Scientist: The target is a bacterial DUF2007 domain-containing protein, or possibly one domain of it, and the binder is an antibody Fv.

Target sequence: MKKIIAYVNTLRVHWLVEEMGKIGINEIMVTEYFSPNSQISRFVFLCNDDAIEKAREIIHRIGTTGSLADHFFEVYDVDPNAPDTLSLGQRISPLEE

Starting design: VH: EVKLVESGGGLGQPGGSLRLSCATSGFTFSKYQMNWARQPPGKALEWLGFIQQLALGETTEYSASVKGRFTISRDNSQGILYLQMNTLRAEDSATYYCARLGRYALDYWGQGTSVTVSS VL: DVLMTQTPLSLPVSLGDQASISCRFSQSLLHEDGVIFLEWYLQKSGQSPKLLIYKVSDRFSGVPDRFSGSGSGTDFTLKISRVEAEDLGVYYCFQQMVLPLTFGGGTKLEIK

Here is the predicted structure of the unmutated complex.
Amino acid sequence: MKKIIAYVNTLRVHWLVEEMGKIGINEIMVTEYFSPNSQISRFVFLCNDDAIEKAREIIHRIGTTGSLADHFFEVYDVDPNAPDTLSLGQRISPLEE
Amino acid sequence: EVKLVESGGGLGQPGGSLRLSCATSGFTFSKYQMNWARQPPGKALEWLGFIQQLALGETTEYSASVKGRFTISRDNSQGILYLQMNTLRAEDSATYYCARLGRYALDYWGQGTSVTVSS
Amino acid sequence: DVLMTQTPLSLPVSLGDQASISCRFSQSLLHEDGVIFLEWYLQKSGQSPKLLIYKVSDRFSGVPDRFSGSGSGTDFTLKISRVEAEDLGVYYCFQQMVLPLTFGGGTKLEIK
């Protein structure tokens, strides 16, 4: 189990959430940021080790416009004995239908 | 069934205001980004702006043609999308549509409401 | 700034003809591997627009397979393999790649 932090283009968040749902990632915490050049959203989610590369590919294909501000993907170890500390933000999930 | 119905169109005066409504049903409104577009008589569709879903803070974006004059808002408890049109101009004369962003694209549109601004 | 151009403005056809409509950008908005959020809509006379194609080439539910979308980079095409009477109307491409979101200028598919 890993914690993923990614920065993505805010315009792309809708489609990212739908595609993440297809690989079993249904709980994403999102925070919107503003930058001088574009709106950026911070994604935080938990991911099994075998899904990390799938998640990275989705972020790469959908989440970027080629800007450095929206092309960031980092993987952190999660201590299974520590409290769940997903960052503050809004919980977002795929559309029901 | 998903339904979107615009209302509030009519005659406006230059410099005046109108408020359009888009009543929705058949889906969980707060989970959907909502868009406004317009079409002057005999002309192309023009995107006007959107309001984000609740989870994305309901932030708004606008086309340059209406930014600063028009305001998009939503009432999630009633399932109603609004377009407040201030500082009306003759070129704002058009049919106005609301549209829902589904999984991939604008999958449902209203029938439109007509706005005429006298010159 | 990225410009989006739809051609032709008017496309006269006979029923049964193949039709081809183009949507072009002045420059690519994504690197080669990126997903492109470009859509095609049909607006019949007196009606609101209807979704036909999303993500360049994916048909929306209920859209006949005579409609196909293709393209990459800066050039995108909607093809109708055999035009039927119900296909007449104005076609719009729409991009959700960058703000502001934009429609193409429209292509009126009409009988010769």

Where is the site?

Colleague: It spans helical residues around L11–K22 and H60–I62, strand residues including V30 and I92, and the tail at L95–E97. Binder residues carry H: or L: for heavy or light chain, target residues have no prefix, and numbering is sequential along each chain. All structures and binding outcomes here are computed, not measured.

Scientist: The first trial is H:G102→I, where the glycine backbone hydrogen-bonds to H14. What happens?

Colleague: It ranks far lower than the start, and no reliable binding arrangement emerges. Probably this CDR-H3 position has no room for a branched side chain.

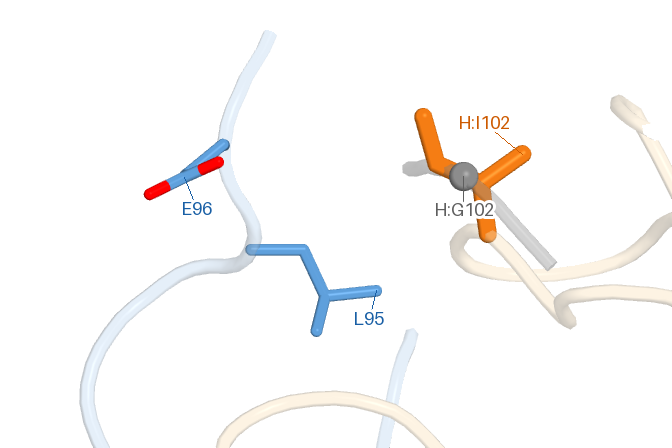
H:G102→I near L95 and E96, with the old side chain gray, the new one orange and target residues blue. In every panel, a dashed line is a polar contact in that particular model; some don't hold up in repeat predictions, and the text doesn't count them.

Scientist: And H:G57→R/L:L29→P/L:G34→A? H:G57 has no stable contact, L:L29 grazes T65 and L:G34 grazes R61.

Colleague: That outperforms the start in silico and becomes the working design. H:R57 brushes Q90, L:P29 is out of contact and L:A34 still grazes R61. L:H31 gains hydrogen bonds to T64, perhaps through a reshaped CDR-L1, but no single replacement can take the credit.

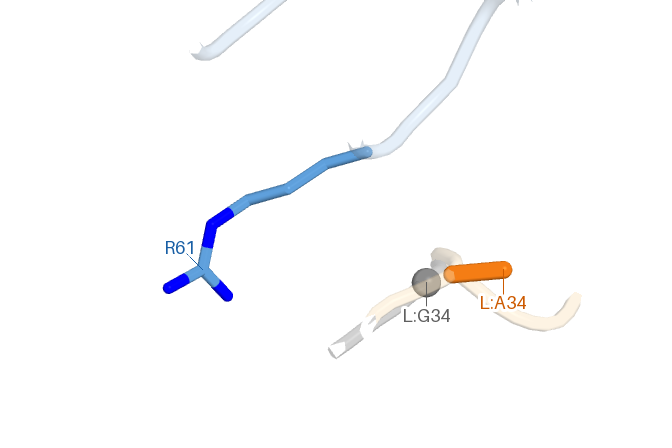
L:G34→A beside R61.

Scientist: H:L56 lies against V13, V30, E32 and I92. How does H:L56→K fare?

Colleague: It is a poorer predicted binder. Lysine keeps only V13 and I92, and forms no salt bridge with E32. This mostly nonpolar patch probably disfavors a charge.

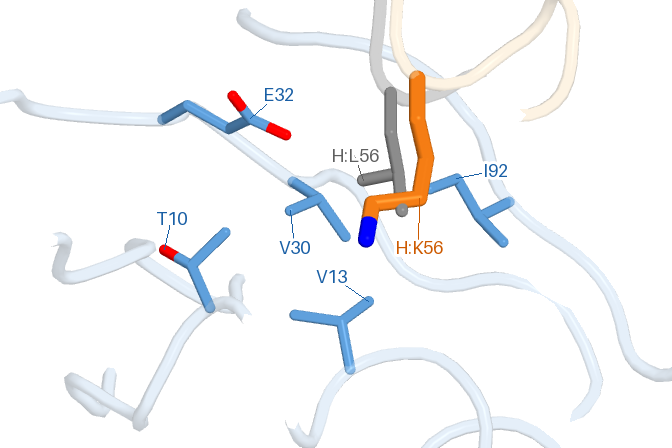
H:L56→K among T10, V13, V30, E32 and I92.

Scientist: What about H:A55→R/L:D33→Y? The alanine touches I92, and the aspartate hydrogen-bonds to H60.

Colleague: The pair ranks lower. Arginine adds a hydrogen bond to the R91 backbone, but tyrosine only skims H60 and R61. Losing the H60 bond may contribute.

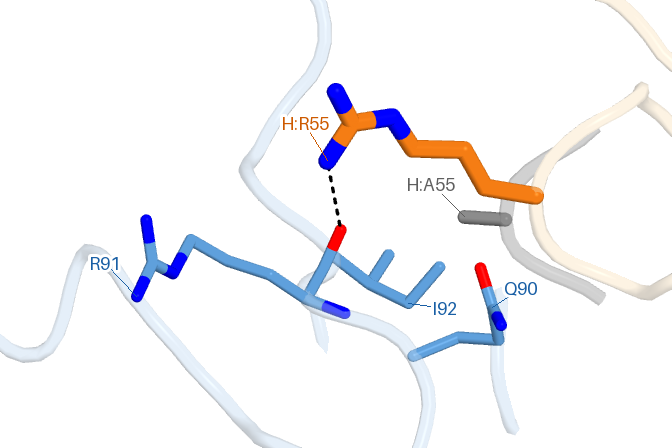
H:A55→R by Q90, R91 and I92.

Scientist: Take H:F50→D/L:V98→I/L:L101→A. H:F50 and L:L101 rest against L11, and L:V98 grazes it.

Colleague: This underperforms badly in silico. None of the new residues holds a contact, so L11 likely loses much of its hydrophobic cover.

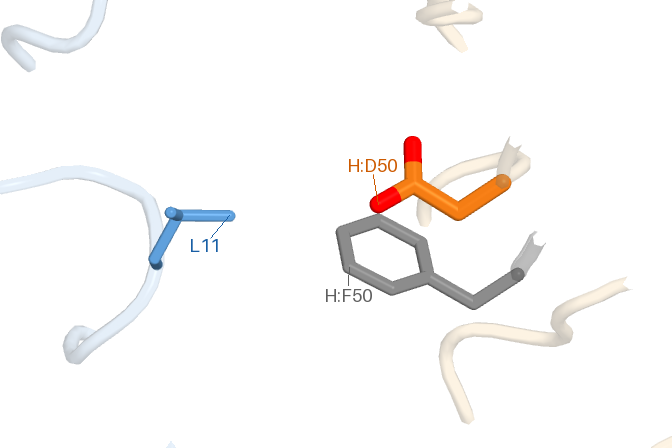
H:F50→D next to L11.

Scientist: And H:R103→K/L:V35→I? The arginine forms a salt bridge with E18 and contacts H14, L95 and E97. The valine meets I62 and bonds backbone to backbone with R61.

Colleague: The ranking is essentially unchanged, and the working design stays. Lysine pairs with E18 and E97, while isoleucine repeats valine's contacts. Both seem to preserve the relevant chemistry.

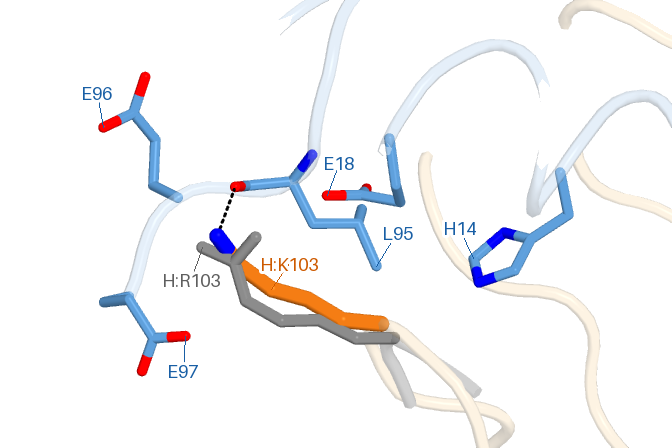
H:R103→K with H14, E18, L95, E96 and E97.

Scientist: H:Q52 has no lasting target contact. What does H:Q52→R do?

Colleague: It gives a better predicted binder and is carried forward. Arginine lightly reaches T10, L11, E32 and Q39. Its length and positive charge near E32 may help, though no salt bridge appears.

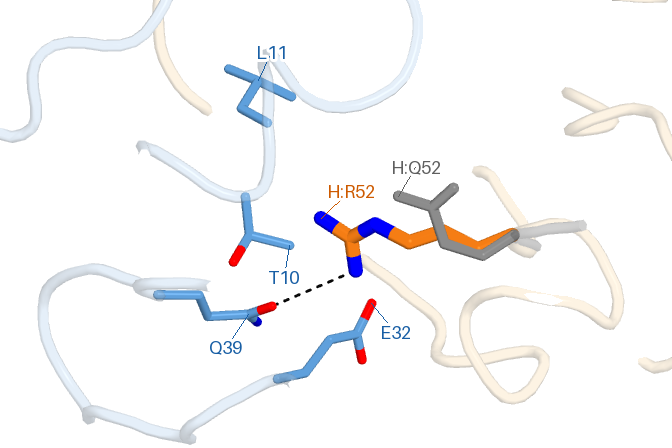
H:Q52→R near T10, L11, E32 and Q39.

Scientist: Consider H:L56→W/L:K55→H/L:V98→Y. The leucine now touches V13 and I92, the lysine sits near the like-charged K22, and the valine grazes L11.

Colleague: It ranks far below the working design, and the complex cannot be modelled with confidence. Added bulk may be responsible, but this trial cannot say where.

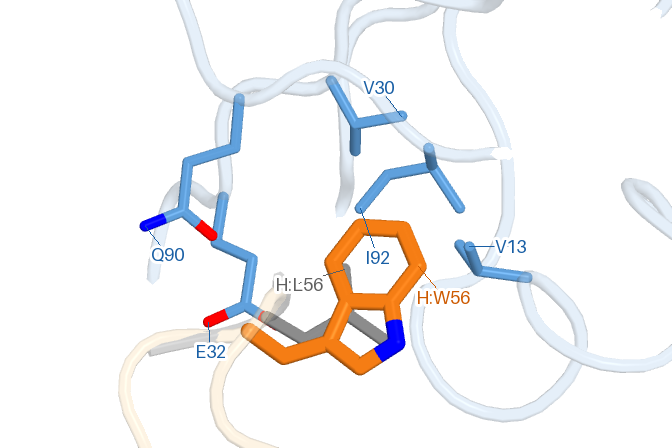
H:L56→W amid V13, V30, E32, Q90 and I92.

Scientist: How about H:K31→F/L:H31→S? The lysine skims L95, and the histidine hydrogen-bonds to T64 and the H60 backbone.

Colleague: That is a much poorer predicted binder. Phenylalanine still only skims L95, while serine loses the histidine's contacts. I suspect serine is too short, though the replacements are not separated.

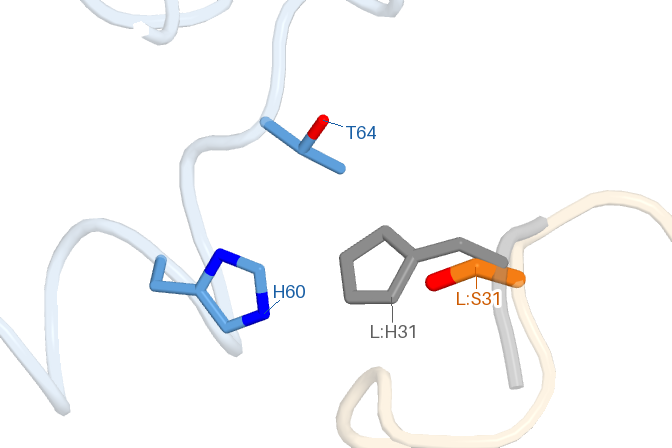
L:H31→S beside H60 and T64.

Scientist: And H:L56→W alone, replacing the leucine against V13 and I92?

Colleague: It underperforms heavily in silico. Tryptophan keeps those contacts and adds V17 and V30, yet L:H31 loses a hydrogen bond to T64. The large ring may shift the whole Fv, so touching more need not mean fitting better.

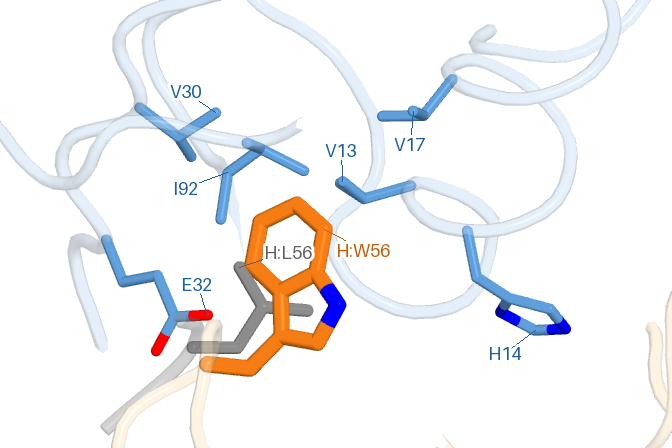
H:L56→W with V13, H14, V17, V30, E32 and I92.

Scientist: What of H:Y32→R/L:A34→G/L:F37→L? The tyrosine touches L95, the alanine grazes R61, and the phenylalanine spans R12, W15 and I62.

Colleague: The combination ranks lower. Arginine keeps L95 and adds a salt bridge with E97, and glycine still grazes R61, but leucine retains only W15. The lost aromatic coverage may outweigh the new charge pair.

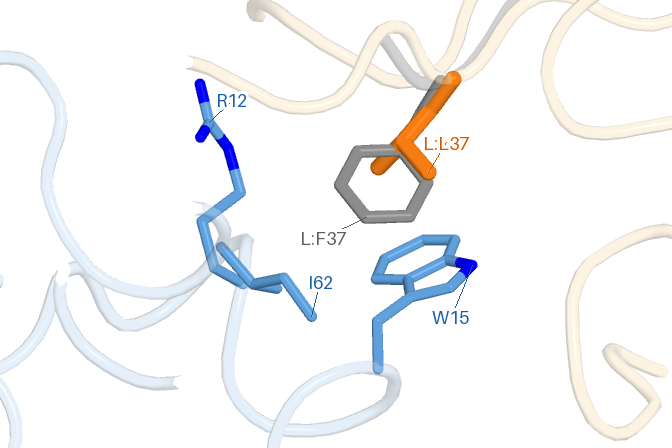
L:F37→L among R12, W15 and I62.

Scientist: H:A55 sits against I92. How does H:A55→M compare?

Colleague: It is a poorer predicted binder, despite reaching R91 as well as I92. The contacts don't explain this, but together with the arginine trial it suggests a preference for a small residue.

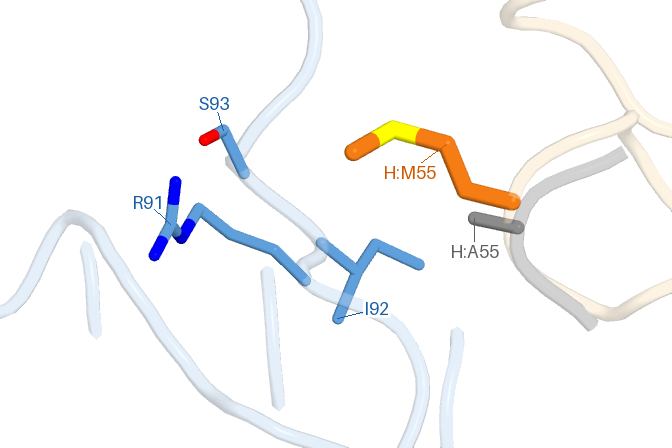
H:A55→M by R91, I92 and S93.

Scientist: And H:R52→E, where arginine brushes T10, L11, E32 and Q39?

Colleague: It underperforms in silico. Glutamate holds none of those contacts, perhaps because it is shorter and repelled by E32. That fits arginine's advantage over glutamine.

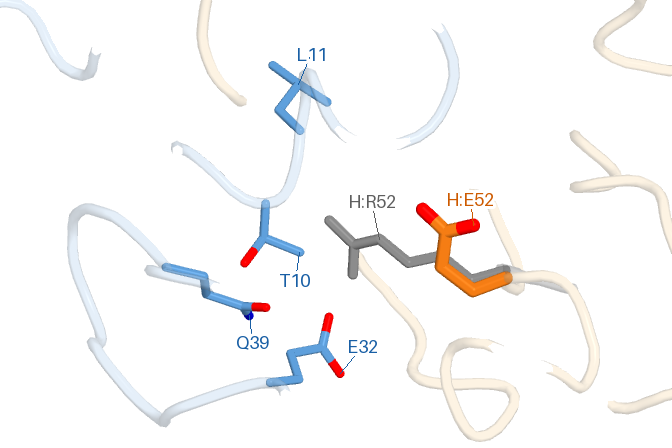
H:R52→E near T10, L11, E32 and Q39.

Scientist: Take H:R57→P/H:G102→Q. The arginine now rests against Q90, and the glycine bonds to H14.

Colleague: The design ranks much lower. Proline leaves Q90, glutamine merely grazes L95, and H:Y104 loses its backbone bond to W15. As with isoleucine, a side chain at H:102 probably displaces the loop, although proline may also contribute.

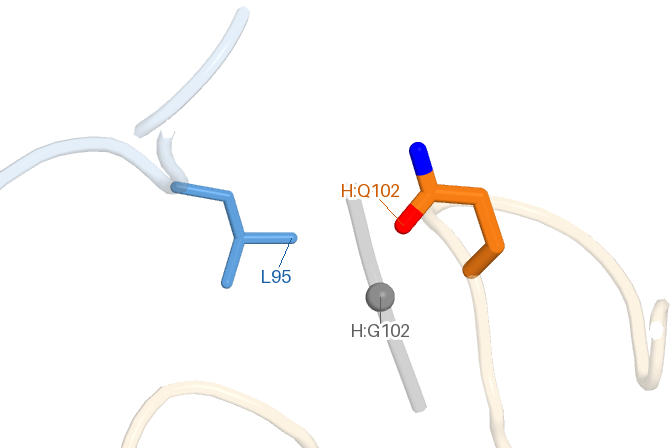
H:G102→Q beside L95.

Scientist: What about L:F37→L/L:Q96→R? Both original residues touch W15, and the phenylalanine also meets R12 and I62.

Colleague: This is a far poorer predicted binder, with no dependable placement on the target. Losing the ring and adding positive charge near R12 could both disrupt the surroundings of W15.

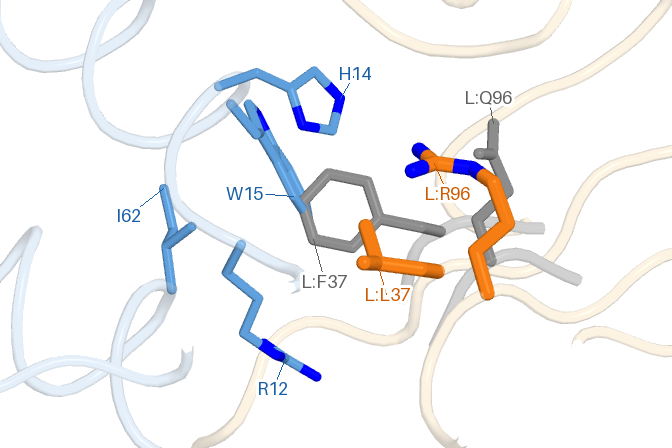
L:F37→L/L:Q96→R around R12, H14, W15 and I62.

Scientist: And H:K31→I/L:D33→N/L:K55→R? H:K31 skims L95, L:D33 hydrogen-bonds to H60, and L:K55 lies near K22.

Colleague: It ranks lower. Isoleucine settles against L95, and arginine pairs with E19 while remaining near K22. However, asparagine loses the H60 bond and L:H31 loses one to T64, so a loosened CDR-L1 is a plausible cause.

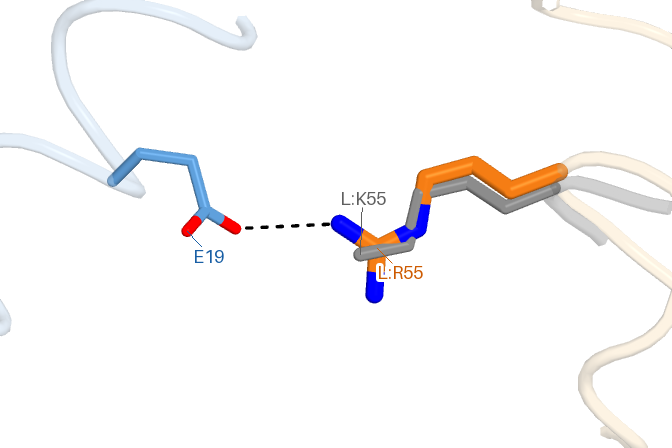
L:K55→R next to E19.

Scientist: Neither old residue in H:A105→G/L:F60→L has a stable target contact. What is the result?

Colleague: It outperforms the working design in silico and replaces it. Glycine just reaches W15, and leucine stays out of contact. H:R52 settles against T10, while some contacts elsewhere vanish. The effect may be indirect, since the contacts offer no clear explanation.

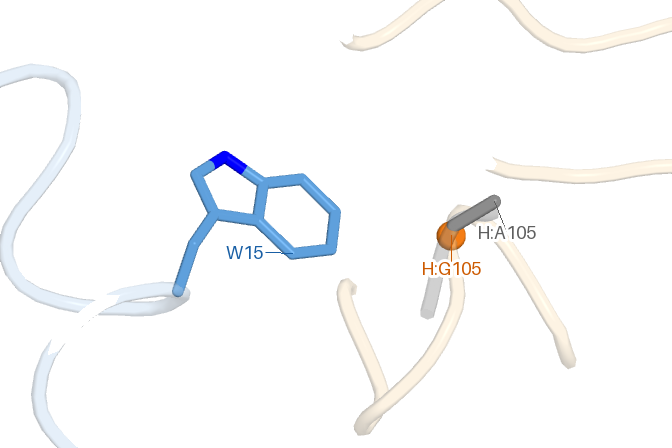
H:A105→G beside W15.

Scientist: How about L:V35→W/L:L38→I/L:L99→N? The valine contacts R61 and I62, L:L38 makes no contact, and L:L99 touches L11.

Colleague: It ranks about level and is not kept. Tryptophan retains the R61 backbone bond and adds E19, isoleucine makes no contact, and asparagine still meets L11. L:D33 loses its H60 bond, so gains and losses may cancel.

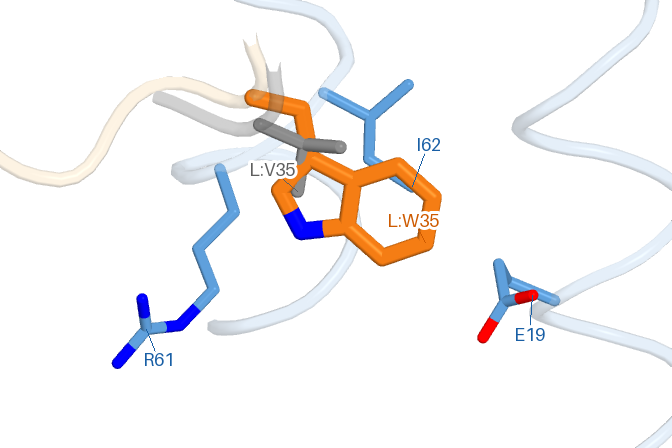
L:V35→W with E19, R61 and I62.

Scientist: Which design is best overall?

Colleague: The one carrying H:Q52→R/H:G57→R/H:A105→G/L:L29→P/L:G34→A/L:F60→L. It ranks far higher than the start, with a confidently predicted interface in which H:R52 hydrogen-bonds to Q39.

Final design: VH: EVKLVESGGGLGQPGGSLRLSCATSGFTFSKYQMNWARQPPGKALEWLGFIRQLALRETTEYSASVKGRFTISRDNSQGILYLQMNTLRAEDSATYYCARLGRYGLDYWGQGTSVTVSS VL: DVLMTQTPLSLPVSLGDQASISCRFSQSPLHEDAVIFLEWYLQKSGQSPKLLIYKVSDRLSGVPDRFSGSGSGTDFTLKISRVEAEDLGVYYCFQQMVLPLTFGGGTKLEIK

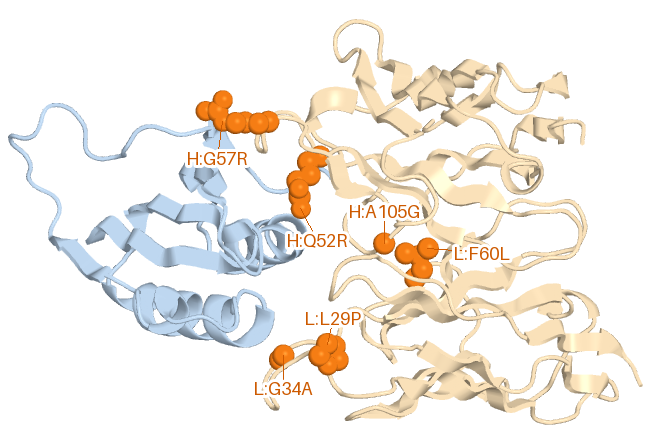
The whole final complex, with the target pale blue, the binder pale orange and side chains that differ from the start as orange spheres.

Scientist: So what does this target want from a binder?

Colleague: The predictions favor glycine at H:102 against H14, a medium hydrophobic residue at H:56 against V13 and V30, and a small one at H:55 beside I92. They also favor arginine at H:52, near E32 and Q39.

Less certainly, because the replacements came in groups, they favor aromatics at H:50 over L11 and L:37 over W15, a positive charge at H:103 facing E18 and E97, and L:H31 and L:D33 for hydrogen bonds around H60 and T64. L:35 appears tolerant of larger hydrophobic residues while its backbone bond to R61 holds.

They argue against bulk at H:55, H:56 or H:102, lysine at H:56, negative charge at H:52, and uncovering L11 or W15.